A methionine on the N-terminal tail of the target stood out at this site, lying beside a short strand and a helix that offered both hydrophobic and charged side chains. The target was the small ribosomal subunit protein eS24 from a Nitrososphaeria archaeon, and the binder was a nanobody. All structures and binding effects described here were calculated, and none was measured.

Target sequence: MMRMPVSNVAIVKQSDNRLIGRKEYVLRVDYDGGTPSRSELREIIASKLGVNVGRLMIVSVDPSFGSRFSRVIARVYDSEETLKRFEPKYLLIREGFIPKPEKKQA

Starting nanobody: EVQLVESGGGLVQPGGSLRLSCVGSGRFIRLSMVGWYRQAPGQEPEFLARIFPSGITKYADSVKGRFTISRDLAKSTVYLQMDYLKPEDTAVYYCNAINFALDREAWGQGTQVTVSS

Predicted complex (target, then binder):
Amino acid sequence: MMRMPVSNVAIVKQSDNRLIGRKEYVLRVDYDGGTPSRSELREIIASKLGVNVGRLMIVSVDPSFGSRFSRVIARVYDSEETLKRFEPKYLLIREGFIPKPEKKQA
Amino acid sequence: EVQLVESGGGLVQPGGSLRLSCVGSGRFIRLSMVGWYRQAPGQEPEFLARIFPSGITKYADSVKGRFTISRDLAKSTVYLQMDYLKPEDTAVYYCNAINFALDREAWGQGTQVTVSS
């Protein structure tokens, strides 16, 4: 039987902020290979939560030292517009919601 | 219980091409992460490519540029186009689908690909 790189995704904790239309999750992601990339984690967690990737912010990924899992903090908003409104710009850039600042030299 | 059926394997000369098909149920294929893996005799299984429900793809470095994963949702089918085949590509090829929301996983029975002159 073949093993998948990501073998399990579990919601460990969640909270709901109805004032701004946001849910925050703490997830445990188990894998049999190396740590998945952030773009892969975004797709997997969006699939787990049943949400569009545009509504999902991956806030932090904390791999366990010596173990085959990561603890992920993620936030889901009612819309991409709401996400862009409330998330800090550095996270929007890091996660690809807005482009990096233009560079003027080679 | 979800069933996946692979087809399209066979004997091909080095440098040739094959397209593998993985057929499953339409909702399950559309909503799952679907991937291709292979295993040669005496070797560990190898990830090749996957496609997410969003349509985003990922490839193993060993096959990038030669293999292409795609899907036809109307036919509930995921494909693996394999070009420039080499003898080291000889293996049994498997498709796999995982629906993370339902915690369900399915594997096909495998299709043999043999690259030999």

Residues are numbered sequentially along each chain, without an antibody numbering scheme. In the starting model, that methionine, target M4, lay against N96 and I98 of the nanobody's CDR3 and against framework residues Y37 and W107. CDR2 faced the target's helix, including E40 and E43, while CDR3 reached between helix and strand. This design served as the current lead when the rounds began.

The first round tested F100L, and the predicted effect was negative. F100, in CDR3, had rested against target V6 and V9 on one side and helix residues I44, S47 and K48 on the other. With leucine there, the complex could not be modelled with confidence. Leucine is hydrophobic too, so the patch probably needed the reach or flat shape of the ring as well.

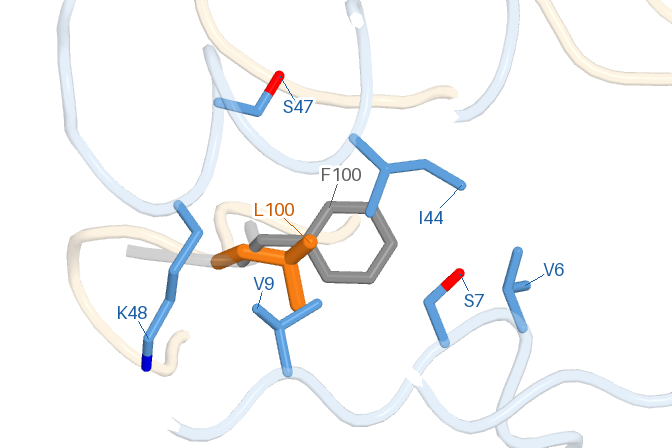
F100L near target V6, V9, I44, S47 and K48, with the old side chain in gray, the new one in orange and target residues in blue. In every panel, a dashed line is a polar contact in that particular model; some don't hold up in repeat predictions, and the text doesn't count them.

S54P+I56Y+F100R+A101D ranked worse and gave no dependable binding geometry. In CDR2, S54 had hydrogen-bonded to target E43 and I56 had leaned on the same glutamate, while A101 in CDR3 only grazed target S47 and K48. Proline removed the hydrogen-bonding hydroxyl and arginine brought charge to a largely hydrophobic patch, but the four mutations could not be judged separately.

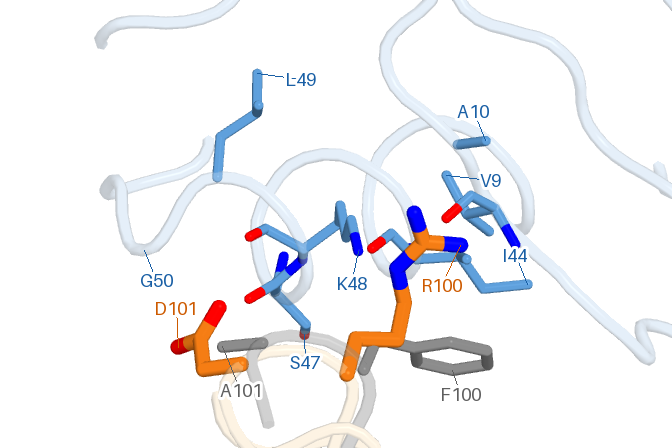
F100R and A101D, overlaid on the earlier design's pose, near target V9, I44, S47 and K48.

Next came N96F+I98W, a predicted loss. Both original CDR3 side chains had touched target M4, and their replacements left the nanobody's placement uncertain. Aromatic rings often pair well with methionine, but these two together may have been too bulky for the space.

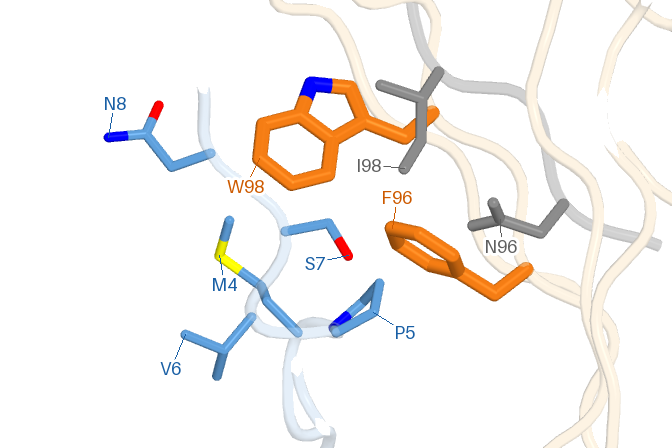
N96F and I98W beside target M4, P5, V6 and S7.

With F52H+S54L+I56L+I98L, predicted affinity was lower. F52 in CDR2 had covered target E40, E43 and I44, and histidine offered a smaller, more polar ring. The variant also gave up the serine that bonded to target E43 and reshaped the side chains meeting target E43 and M4. No reliable model emerged to show which change mattered.

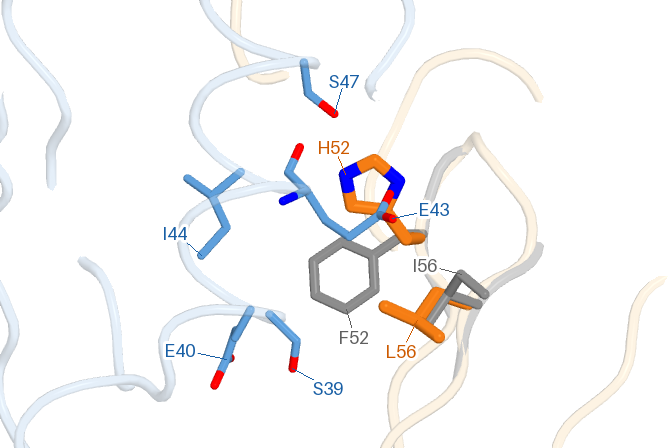
F52H and I56L, superimposed on the earlier design's pose, with target E40, E43 and I44.

P53R+S54A+F100Y+A101Q was predicted to be damaging, and its orientation on the target was unresolved. Binder P53 and A101 had only brushed the helix around target S47, and both became long polar residues. Alanine removed the S54 hydroxyl, while tyrosine added one to the ring facing target V6, V9 and I44. Tyrosine was not tested alone, so its share was unknown.

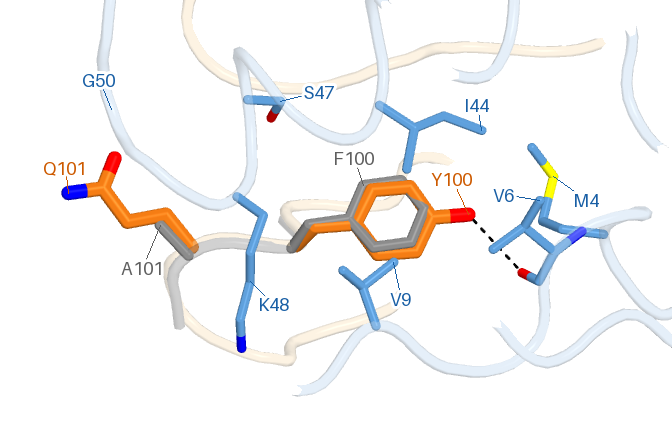
F100Y and A101Q among target V6, V9, I44, S47 and K48.

The pair I98L+F100N ranked below the current lead. Leucine was a conservative swap beside target M4, whereas asparagine put a short amide where a ring had spanned strand and helix. The latter seemed the likelier cause, though there was no trustworthy complex to inspect.

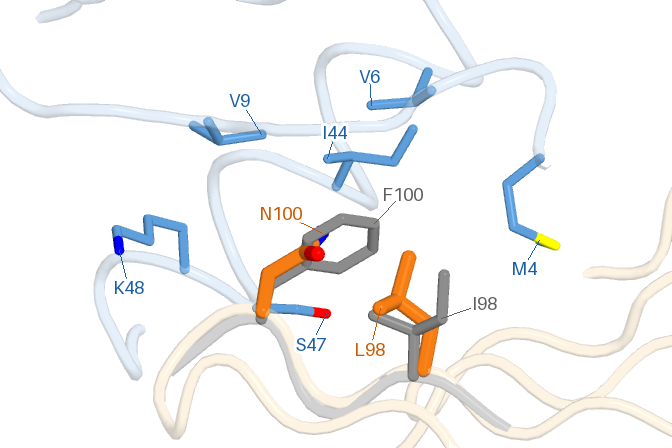
I98L and F100N, placed on the earlier design's pose, near target M4, V6, V9 and I44.

For R50Y+P53H+N96Y+F100V, the predicted effect was negative. R50 in CDR2 had touched target P5 and formed a salt bridge with target E40, which tyrosine could not reproduce. The other mutations set rings beside target S47 and M4 and shortened the side chain facing target I44. The prediction did not settle on a binding mode, and no single cause could be assigned.

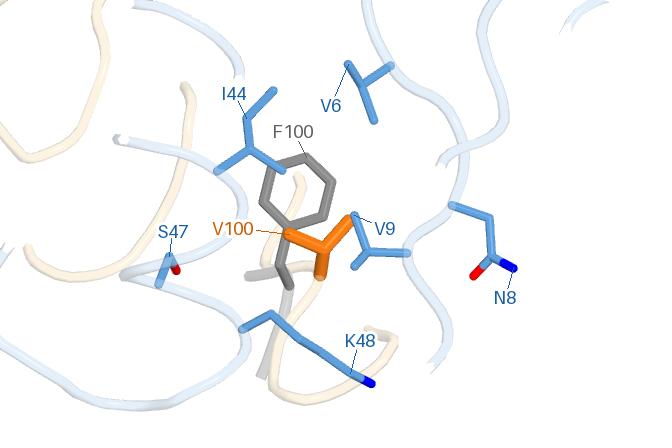
F100V surrounded by target V6, V9, I44, S47 and K48.

N96F on its own brought a predicted loss. The asparagine had sat against target M4, and phenylalanine there was enough to make the whole complex uncertain. This suggested limited room for a rigid ring, and could account for the earlier result with N96F+I98W.

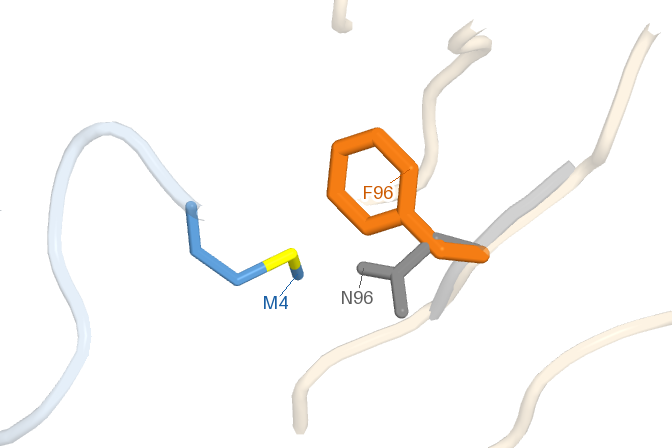
N96F next to target M4.

N96I was predicted to be tolerated, ranking about level with the current lead. Isoleucine kept the contact with target M4 and also reached target M2. A compact hydrophobic side chain apparently fitted where the ring had not, but the added contact brought no clear benefit, and the mutation was not carried forward.

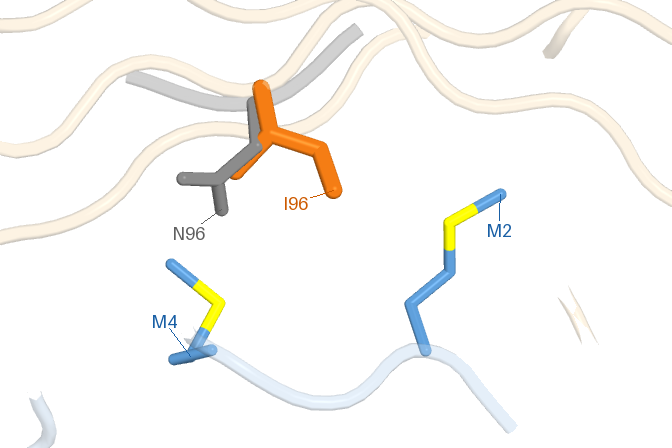
N96I with target M2 and M4.

R50V+I56E+F100L+E105D ranked worse, with no convincing docked arrangement. It removed the salt bridge to target E40, placed an acid beside target E43 and shortened E105, a CDR3 residue only marginally in contact with target M4. Charge repulsion may have contributed, but F100L had already produced such a result by itself.

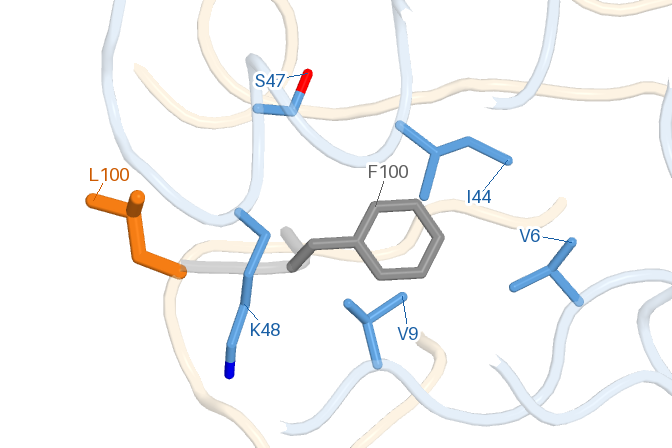
F100L, mapped onto the earlier design's pose, near target V6, V9, I44 and K48.

R50P+I98R gave a predicted gain and became the current lead. Position 50 exchanged its contact with target P5 and its salt bridge to E40 for packing against target M2. Position 98 stopped leaning on target M4 and, as arginine, hydrogen-bonded to the backbone of target V6 and S7. Elsewhere, binder K58 gained a hydrogen bond to target S39, and binder D103 lost its salt bridge with target K48.

Arginine is long and rich in hydrogen-bond donors, which plausibly suited the exposed backbone at the start of the strand. The two mutations arrived together, however, so neither could take the credit alone.

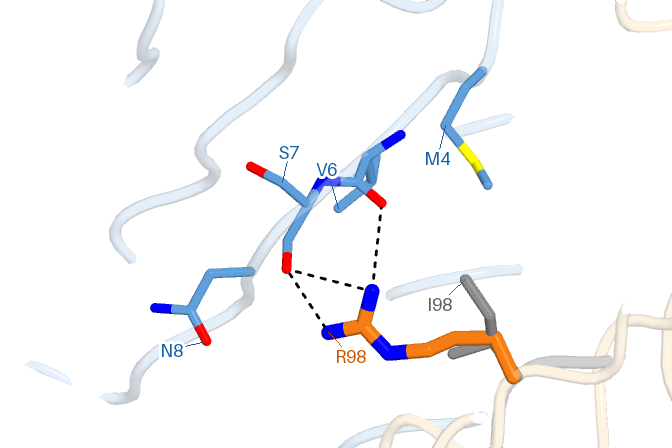
I98R alongside target M4, V6, S7 and N8.

On this new background, F100T lowered predicted affinity sharply. The phenylalanine had still been lying against target V9, I44, S47 and K48, and threonine left no credible model of the complex. Being short and partly polar, it presumably could not cover that surface, consistent with the result for leucine.

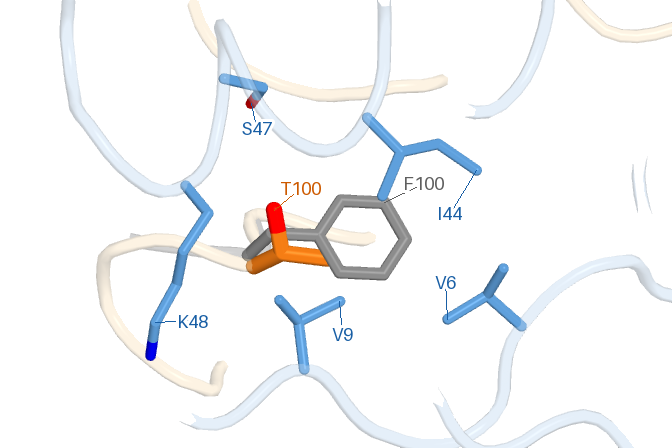
F100T, laid over the earlier design's pose, with target V9, I44, S47 and K48.

F100T+D103N also ranked far worse, and the binding geometry was again undefined. D103 in CDR3 had by then only a glancing contact with target N8. Removing its charge did not make up for the missing ring.

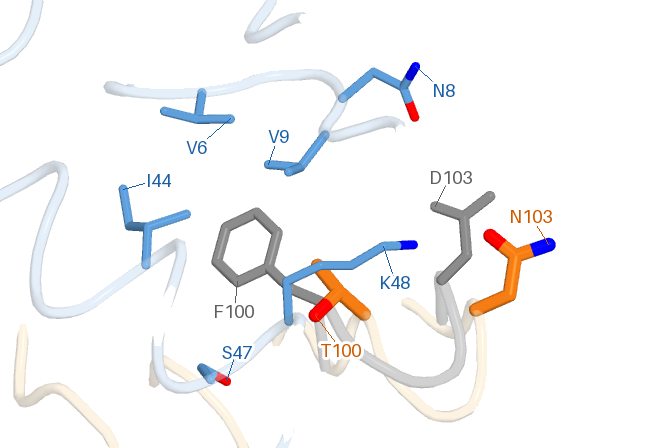
F100T and D103N, shown on the earlier design's pose, near target N8, V9, I44 and K48.

The single mutation S54G produced a large predicted gain and was carried into the current lead. Serine had hydrogen-bonded to target E43, and glycine now did so through its backbone. The changes spread further: binder L31 in CDR1 gained a backbone hydrogen bond to target S47, binder M33 packed against target V6, and binder F52 against target E40. The bonds from binder K58 to target S39 and from binder R98 to the target V6 backbone disappeared.

Glycine can adopt backbone angles that are unfavorable for other residues, and it probably let the CDR2 turn settle more closely around the glutamate. Proline, leucine and alanine, tried here only in combinations, would not have offered that freedom.

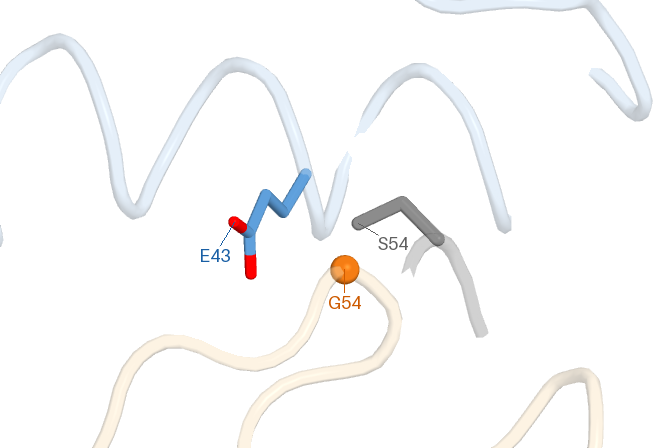
S54G beside target E43.

I56T+E105G had a negative predicted effect and was dropped. Binder I56 had lain across target S39, E40 and E43 while its backbone hydrogen-bonded to E43. Threonine made a hydrogen bond to E43 but lost the packing, and binder R98 no longer packed against target S7. Position 105 had no persistent target contact either way. The lost helix coverage was the more direct explanation, although an effect of glycine on CDR3 could not be excluded.

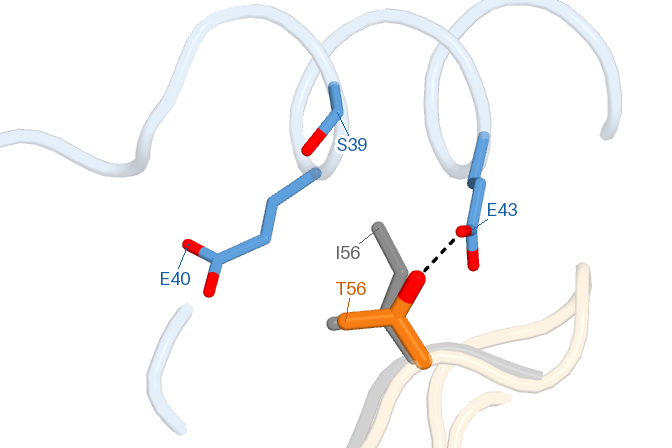
I56T facing target S39, E40 and E43.

R30N+L31G+F52L+A101L was predicted to be advantageous and replaced the current lead. In CDR1, position 30 stayed clear of the target, and position 31 kept its backbone hydrogen bond to target S47 as glycine. L52 retained target E40 and I44 but gave up the phenylalanine's contacts with P5 and E43. L101 reached target G50, just past the helix, whereas alanine had touched K48. Binder M33, F47 and P53 lost contacts with target V6, P5 and E43, respectively. These contacts did not readily explain the gain, and none of the mutations was tested alone.

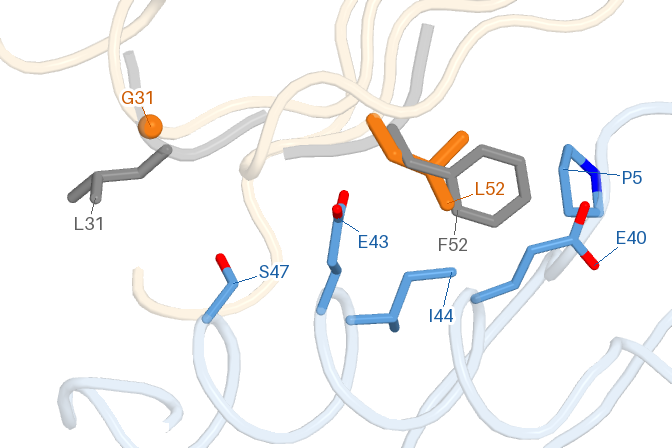
L31G and F52L with target P5, E40, E43, I44 and S47.

That design was the best overall, ranking far better than the start, with a confidently predicted interface. It carried R30N+L31G+R50P+F52L+S54G+I98R+A101L.

Final nanobody: EVQLVESGGGLVQPGGSLRLSCVGSGRFINGSMVGWYRQAPGQEPEFLAPILPGGITKYADSVKGRFTISRDLAKSTVYLQMDYLKPEDTAVYYCNARNFLLDREAWGQGTQVTVSS

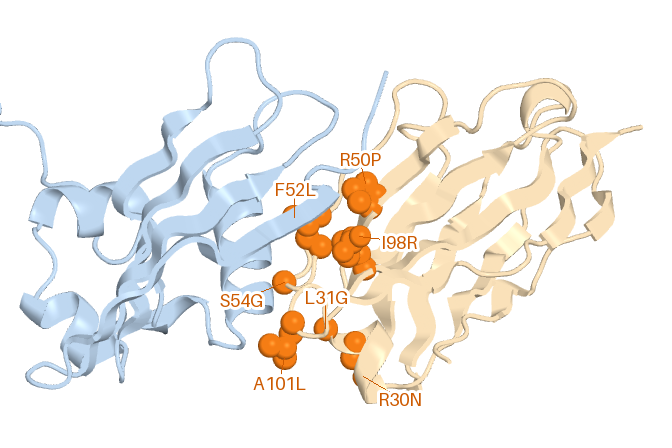
The whole final complex, with the target in pale blue, the binder in pale orange and side chains that differ from the start as orange spheres.

Taken together, the predictions favored phenylalanine at binder position 100, spanning target V6, N8, V9, I44 and K48. At target E43 they favored backbone hydrogen bonds from binder G54, G55 and I56, with the isoleucine side chain covering the helix and binder K58 pairing with target E40. Binder M33, F47 and P50 supplied hydrophobic cover for the target's tail. With less certainty about individual contributions, the predictions also favored arginine at 98 for the target S7 backbone, leucines at 52 and 101, and a backbone contact from position 31 to target S47.

They argued against smaller or more polar replacements for binder F100, against phenylalanine at 96 and, more tentatively, against trading the packing of I56 for a polar side chain. The starting salt bridges from binder R50 and D103 appeared dispensable, so the modelled site seemed to reward close hydrophobic fit and well-placed backbone more than extra charge pairs.